Target, a carboxypeptidase regulatory-like domain-containing protein from Mangrovimonas sp.: MRKVVLVICLMVVSCKIDTQDVVLSGYIYDSESEKPIPNATLKIENWYYGNSPDESYTGYGLYDLTTDERGFYSVNLDTSAMINIWVIKEGYQKEFKSEKRPIKNEKINVYLKRVN

Starting design, a 70-residue minibinder: DENVLFGLINKDLEIDKDKYTDDEIIDKVKDFIDENFDDIDSDDVKFFKMDGDLRIKYDDDGPSAPVILQ

Predicted complex (target, then binder):
């Protein structure tokens, strides 16, 4: 009788896997006017598991980007499990975004609040 | 909002890491949280070191950020 064995497959508590070939992109906007913000700086941390023996991140990449005249940014990540983004522009409050288990075409838009 | 916390720490806390110990920096960050965020208990945030850099996280399963962003 092998019926008792069926439930064992539910024991996958956590799968520590990366998404391959991620295209991360998006737009940065002024939160009040909703207009795009050119020349905003993005500092991006891209974390990945790789071949992790203990389910911890084994590496990370750092990227410095700026938005173009449309407020657009894009970067290709060979492998990714978690993405941290800081968005910085003179006259605006710094903004942080994070995304776990990104999809292959990951879109992250950010709205910045003006400093008063 | 925890996402706002990490952005403001890196902008508004101008800490010279060469002048202070990690424990002193942690105390400064907790004071900053207590002064600026009503909805964040500074005793609920965690600090740890990675690659020689002090990092902060709020949830055990959440993102972390460097306390001093280069």
């Amino acid at each position: 009788m092998r019926k008792v064995v069926l439930v064992i497959c539910l024991m996958v508590v956590s799968c520590k896997i990366d998404t391959q070939d991620v295209v991360l992109s998006g737009y940065i906007y002024d939160s009040e006017s909703e207009k795009p913000i050119p020349n905003a700086t993005l500092k991006i941390e891209n974390w990945y598991y790789g071949n992790s023996p203990d389910e911890s991140y084994t590496g990370y990449g750092l990227y410095d980007l700026t938005t173009d005249e449309r407020g657009f940014y894009s970067v290709n990540l060979d492998t990714s499990a978690m993405i941290n983004i800081w968005v910085i522009k003179e006259g605006y409050q710094k903004e942080f975004k994070s995304e776990k288990r990104p999809i292959k075409n990951e879109k992250i838009n950010v709205y910045l609040k003006r400093v008063n | 909002d925890e996402n706002v916390l990490f952005g403001l720490i890196n902008k508004d806390l101008e800490i010279d890491k060469d002048k202070y110990t990690d424990d002193e920096i942690i105390d400064k960050v907790k004071d900053f949280i207590d002064e600026n965020f009503d909805d964040i208990d500074s005793d609920d945030v965690k600090f740890f070191k990675m690659d020689g850099d002090l990092r902060i996280k709020y949830d055990d399963d959440g993102p972390s950020a460097p306390v001093i962003l280069q």

The site lay mostly on the target's strands, where the aromatic W47, Y60, W86 and F96 sit among polar and charged residues. At the start, binder R55 on strand 2 formed a salt bridge with target E45. In the binder's C-terminal loop, P63 rested on target M82, the S64 backbone hydrogen-bonded to target N84, and P66 lay against target W86. All structures were computed, and every verdict on binding comes from a prediction about the interface, not a measurement. Residues below are the binder's unless marked as the target's.

The first design, F6Y/K11N/Q70D, was predicted to improve binding. On helix 1, F6 had only grazed target F96, whereas Y6 lay against both target W86 and F96. K11 had had no lasting partner, but N11 met target Q93 and K94 and hydrogen-bonded to the K94 backbone. The terminal D70 brushed target K43. The binder also shifted, bringing N10 onto target W86 in place of P66 and giving D51 a hydrogen bond to target Y60. Closer engagement of the helix probably helped, though no single substitution could be credited. This became the working design.

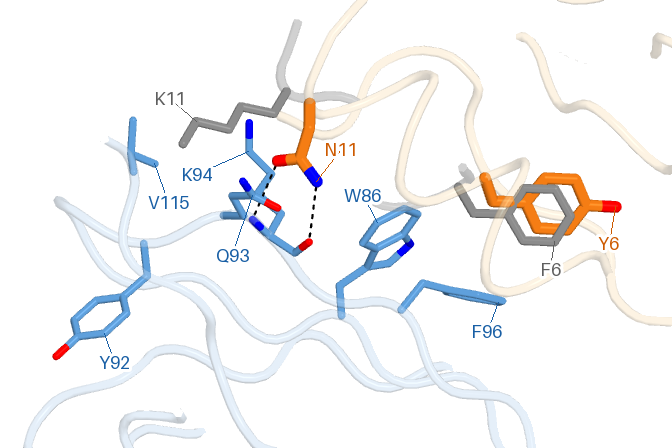
F6Y and K11N with target W86, Q93, K94 and F96, showing old side chains in gray, new ones in orange and target residues in blue. Throughout, dashed lines are the polar contacts of just the one model drawn; the text goes by what most predictions agree on, which may be fewer bonds.

N3S/Y6L/P63D was strongly disfavored by the calculation and was dropped. N3, Y6 and P63 had all touched target F96, with P63 also covering target M82 and S98. No reliable binding arrangement emerged, so new contacts could not be read. Losing an aromatic ring and placing a charge on a largely nonpolar patch were both plausible costs.

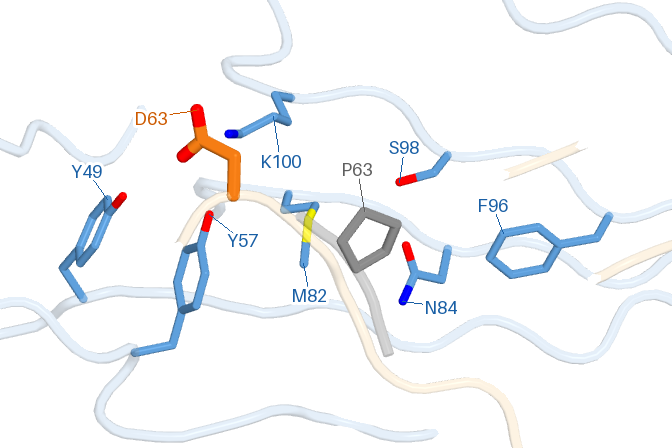
P63D, overlaid on the earlier design's pose, with target M82, F96 and S98.

N10Y/N11H/M50L/P63S was predicted to weaken binding greatly, and the binder's placement became uncertain. The substitutions put larger rings where N10 had met target W86 and N11 had met target Q93 and K94. They also replaced P63 and the flexible M50, which lay on target W47 and Y60 from strand 1. Any of these could have spoiled the fit.

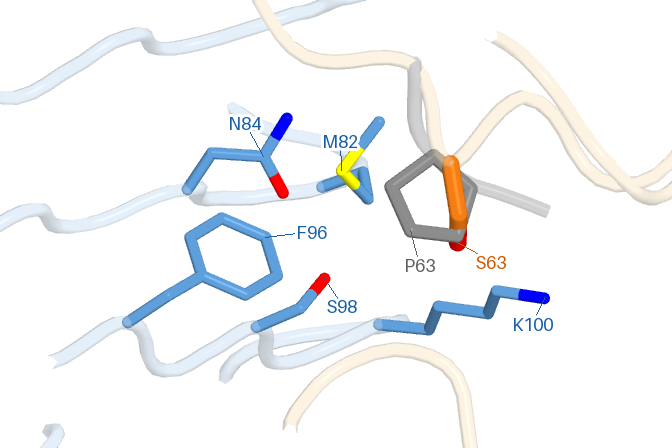
P63S beside target M82, F96 and S98.

The calculation heavily disfavored E2D/N11D/S64A/P66Y, finding no dependable docking. E2 and P66 had made only glancing contacts, while N11 and S64 had hydrogen-bonded to target K94 and N84. Aspartate lacks asparagine's side-chain hydrogen-bond donor, which may have mattered at position 11, but the loop had changed too.

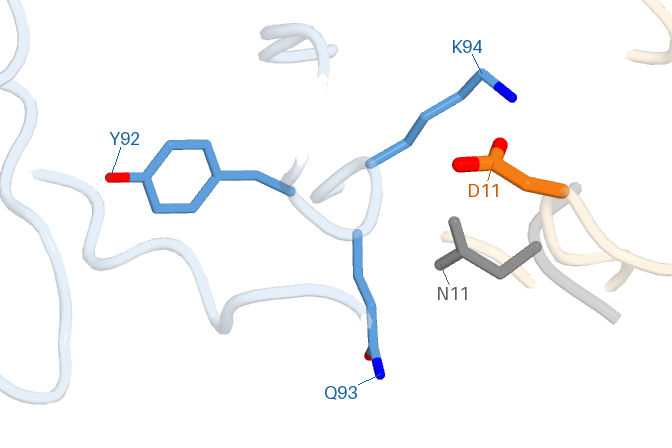
N11D, overlaid on the earlier design's pose, with target Y92, Q93 and K94.

N3T/P63R/S64F was predicted to impair binding severely and gave no trustworthy complex. N3 had touched target F96 and hydrogen-bonded to the target S98 backbone. In the loop, two bulky side chains replaced compact ones next to target M82 and N84, possibly crowding the surface. The working design still carried only F6Y/K11N/Q70D.

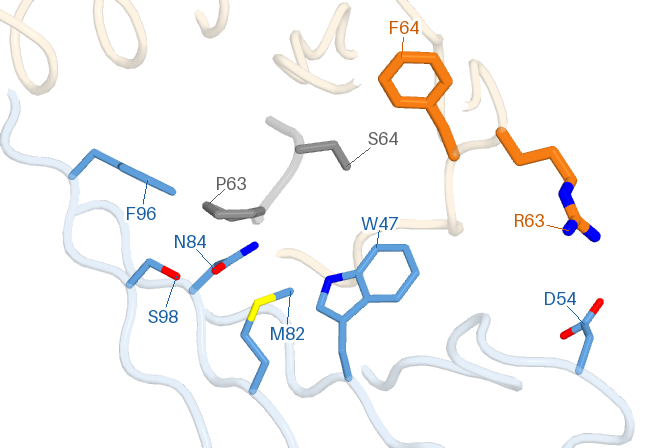
P63R and S64F, overlaid on the earlier design's pose, with target M82, N84, F96 and S98.

Y6I alone was predicted to weaken binding and was not kept. Isoleucine still reached target F96 but lost tyrosine's contact with target W86. N10 switched from resting on that tryptophan to hydrogen-bonding with it, A65 moved against it, and D61 gained a salt bridge to target K16. These gains did not compensate, suggesting that a broad ring suited this aromatic patch better than a short, branched side chain.

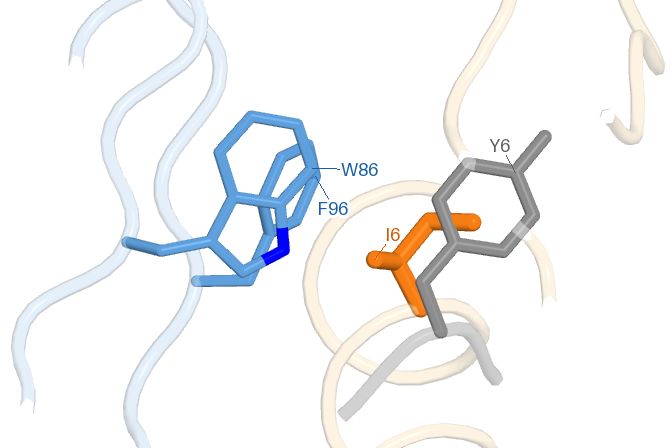
Y6I beside target W86 and F96.

N3S/L8K/N10D/I56L was favored by the calculation and became the working design. Where N10 had simply leaned on target W86, D10 hydrogen-bonded to it and touched target K94. S3 traded asparagine's contacts for a hydrogen bond to the target F96 backbone. Positions 8 and 56 had no lasting target contact before or after. P66 returned to target W86, while Y6 left it and S64 lost its bond to target N84. D10 offered the clearest chemical explanation, although this design did not isolate it.

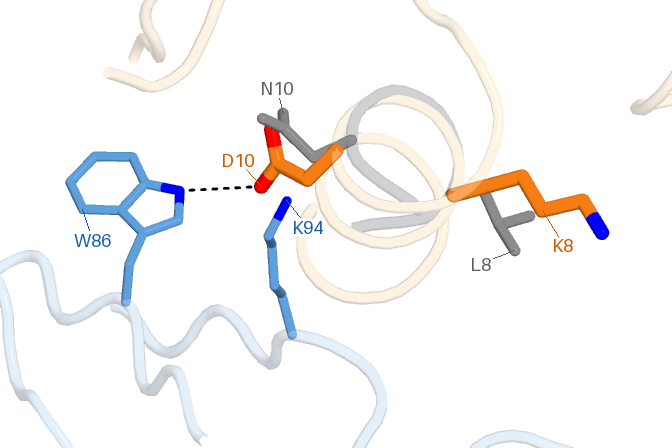
N10D and L8K with target W86 and K94.

A65V was predicted to strengthen binding and was carried forward. In the loop, alanine had touched only target W86, whereas valine spanned target W86 and F96. The S64 backbone bond to target N84 returned, and D10 stopped leaning on target K94. Valine's extra methyl groups probably filled nonpolar space between the rings and helped seat the loop.

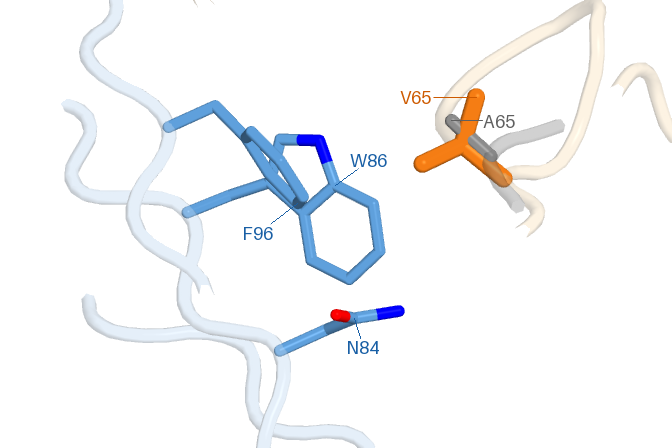
A65V beside target N84, W86 and F96.

The reversion D10N was predicted to impair binding sharply, so D10 stayed. Asparagine kept a backbone hydrogen bond to target K94 but lost the bond to target W86, and P63 slipped off target F96. The two side chains are almost the same size, which pointed to charge. A carboxylate accepts a hydrogen bond from tryptophan's ring NH more strongly than an amide does, and the nearby target lysine may also have favored it.

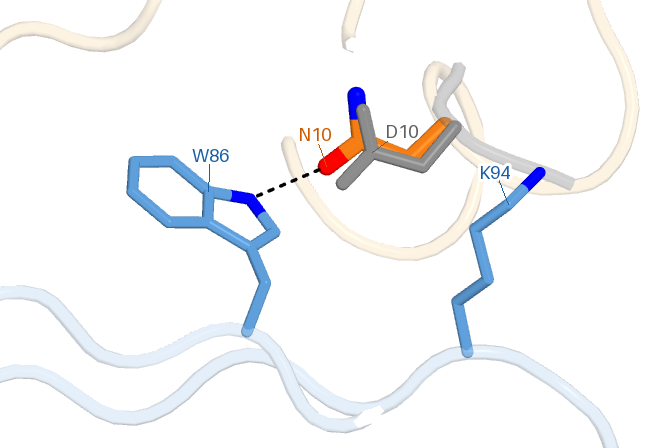
D10N beside target W86 and K94.

N11K/S64T/L69E was strongly disfavored by the calculation, with no credible placement on the target. It removed the asparagine that held target Q93 and K94, added a branch at S64, and put a charge where L69 in the loop had lain on target W86. A lysine beside target K94 and a glutamate against a ring face could each have been costly.

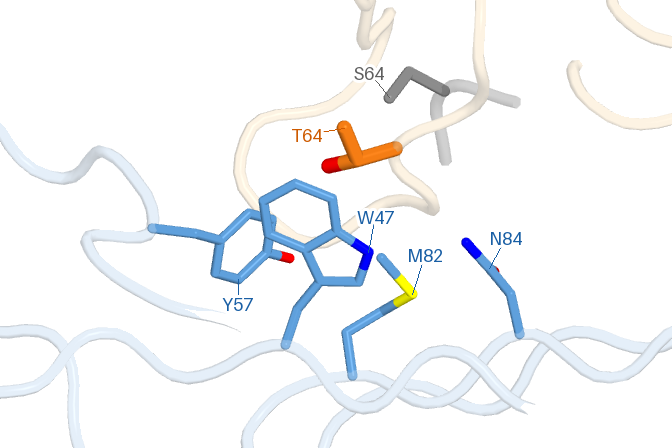
S64T with target W47, Y57, M82 and N84.

A large loss of binding was predicted for S3L/S64P/L69E, whose position on the target was unresolved. S3 had by then only skimmed target F96. Proline restricts the backbone and removes its NH, a risk at a position that bonded to target N84 through its backbone. The recurrence of L69E raised suspicion about it without establishing blame.

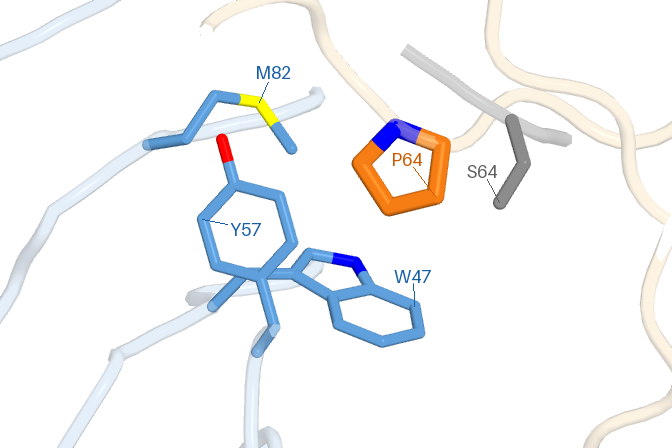
S64P with target W47, Y57 and M82.

Y6F/D10T/S64G/L69H was predicted to weaken binding drastically and yielded no reliable complex. Phenylalanine preserved the ring that had met target F96, but threonine removed the carboxylate bonded to target W86. Given the D10N result, that loss was a likely contributor. A more flexible glycine at 64 and a more polar histidine at 69 may have added to it.

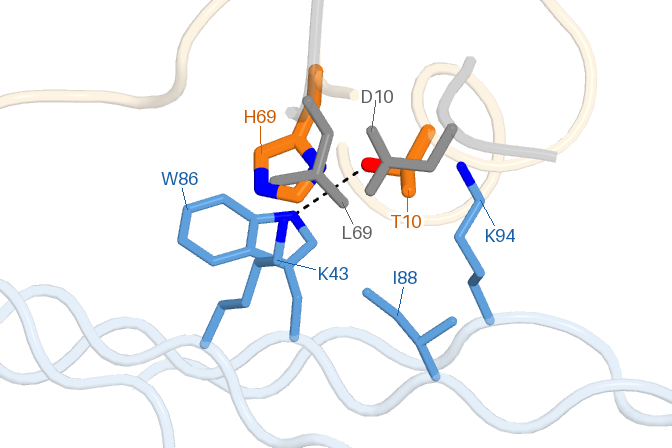
D10T and L69H with target K43, W86, I88 and K94.

The calculation strongly disfavored N11K/P63I/S64T/V65S and left its docking uncertain. Besides removing N11 from target Q93 and K94, it rewrote the loop segment that covered target M82, N84, W86 and F96. Serine could hardly have supplied valine's nonpolar contact with the rings, though its share of the loss was unknown.

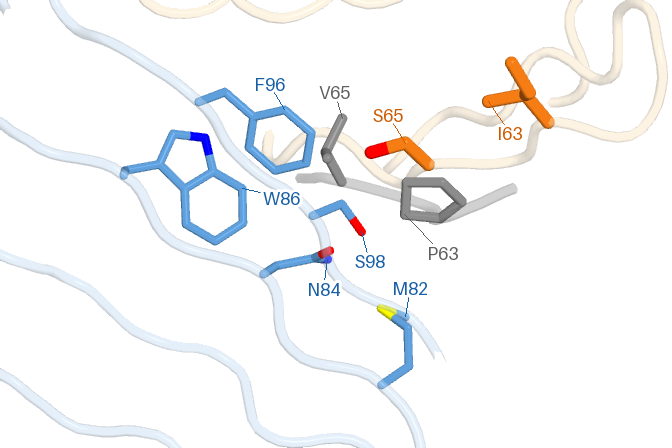
P63I and V65S, overlaid on the earlier design's pose, with target M82, N84, W86 and F96.

S3P/Y6F/R55L/L69I was predicted to impair binding greatly, again without a dependable structure of the complex. R55 had paired with target E45 and lain against target W47, and leucine cannot form that salt bridge. Proline might also have disturbed the start of helix 1. The milder changes at Y6 and L69 could not be judged separately.

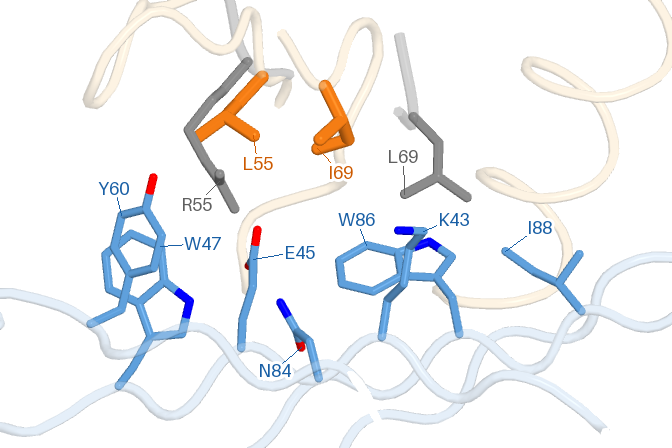
L69I and R55L, overlaid on the earlier design's pose, with target E45, W47 and W86.

Y6H/N11S/M50G was heavily disfavored by the calculation, and no convincing pose was found. Each substitution shrank a side chain in contact with the target: Y6 at target F96, N11 at target Q93 and K94, and M50 at target W47 and Y60. Glycine also tends to destabilize strands, so both contact area and the fold may have suffered.

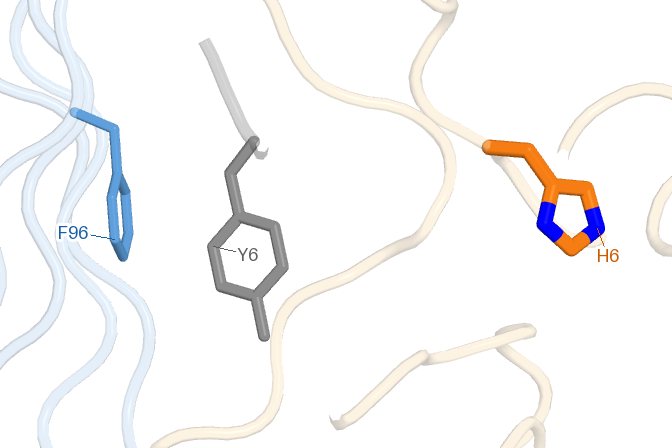
Y6H, overlaid on the earlier design's pose, with target F96.

D12E was predicted to leave binding essentially unchanged and was not adopted. Neither acid made a lasting target contact from this helix position, so the extra methylene apparently had nothing to act on.

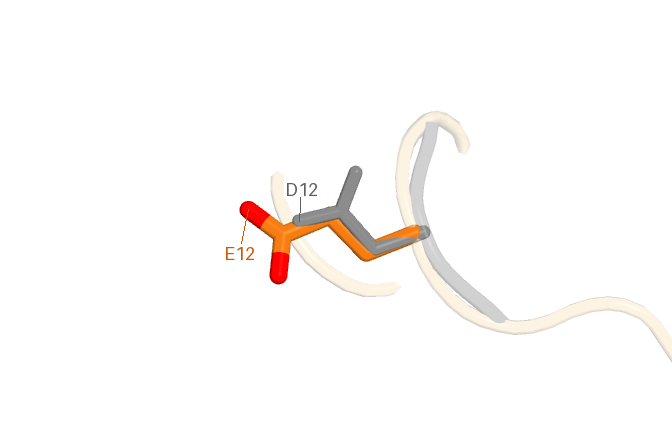
D12E, with no target residue close enough to be drawn.

Y6R/N11L/S64F/D70E was predicted to weaken binding severely and could not be placed reliably. It exchanged the ring on target F96 for a charged chain, removed the amide beside target K94, and added bulk at S64. Lengthening D70, which only brushed target K43, seemed the mildest change, but the effects were not separable.

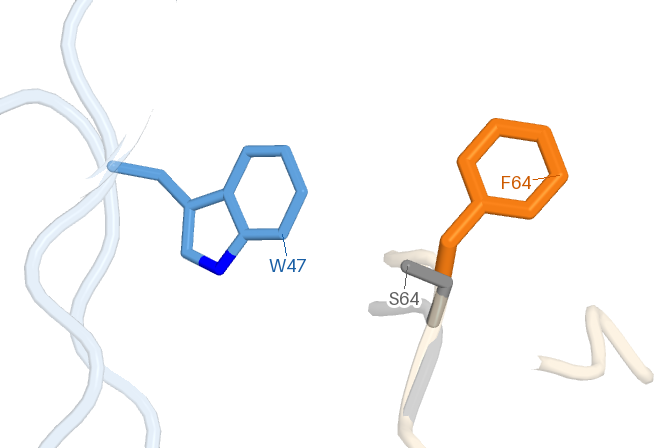
S64F, overlaid on the earlier design's pose, with target W47.

I68V was neither favored nor disfavored by the calculation, and I68 was retained. Although it sat beside L69 in the loop, neither isoleucine nor valine engaged the target steadily, which probably explained the indifference.

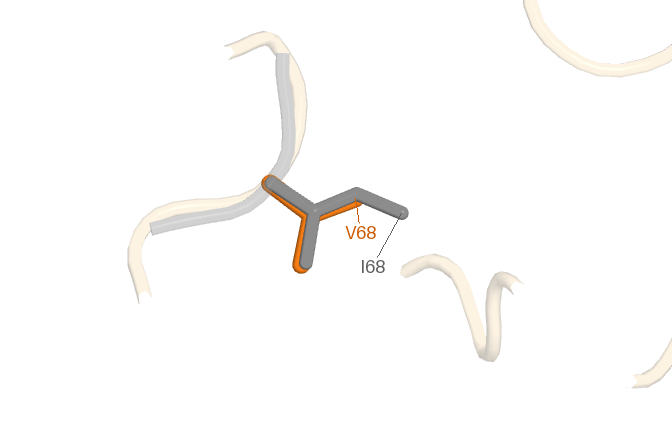
I68V, with no target residue close enough to be drawn.

The best design overall carried N3S/F6Y/L8K/N10D/K11N/I56L/A65V/Q70D. It was predicted to bind far better than the start, with a confidently modelled interface.

Final design: DESVLYGKIDNDLEIDKDKYTDDEIIDKVKDFIDENFDDIDSDDVKFFKMDGDLRLKYDDDGPSVPVILD

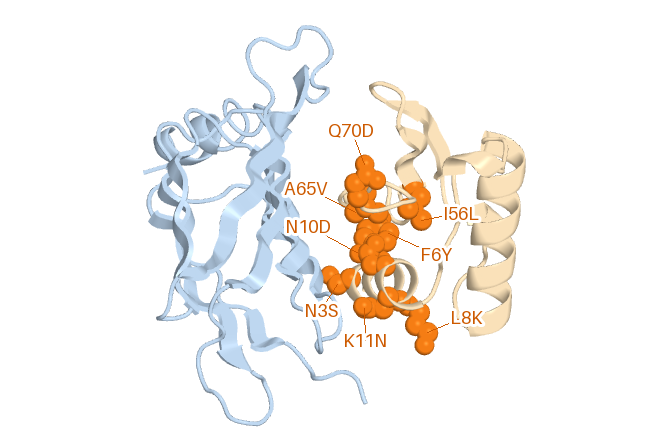
The final complex, with the target in pale blue, the binder in pale orange and side chains that differ from the start as orange spheres.

Overall, the predictions favored a binder that covered target W86 and F96 from both helix 1 and the C-terminal loop. Single substitutions gave the firmest guidance: aspartate over asparagine at 10 to hydrogen-bond with target W86, valine over alanine at 65 to span the two rings, and tyrosine over isoleucine at 6. Conservative changes at the noncontacting positions 12 and 68 made little difference.

The rest of the favored interface had less direct support. It used an amide at 11 for target Q93 and K94, methionine at 50 for target W47 and Y60, and arginine at 55 for target E45 and W47. In the loop, compact P63 covered target M82, F96 and S98, nonpolar P66 and L69 lay on target W86, and the backbones of D61 and S64 bonded to target K100 and N84. The predictions argued against removing the charge at 10, putting charged or polar side chains in place of the nonpolar loop contacts, and replacing N11, P63 or S64. The last two cautions came only from designs with several substitutions at once.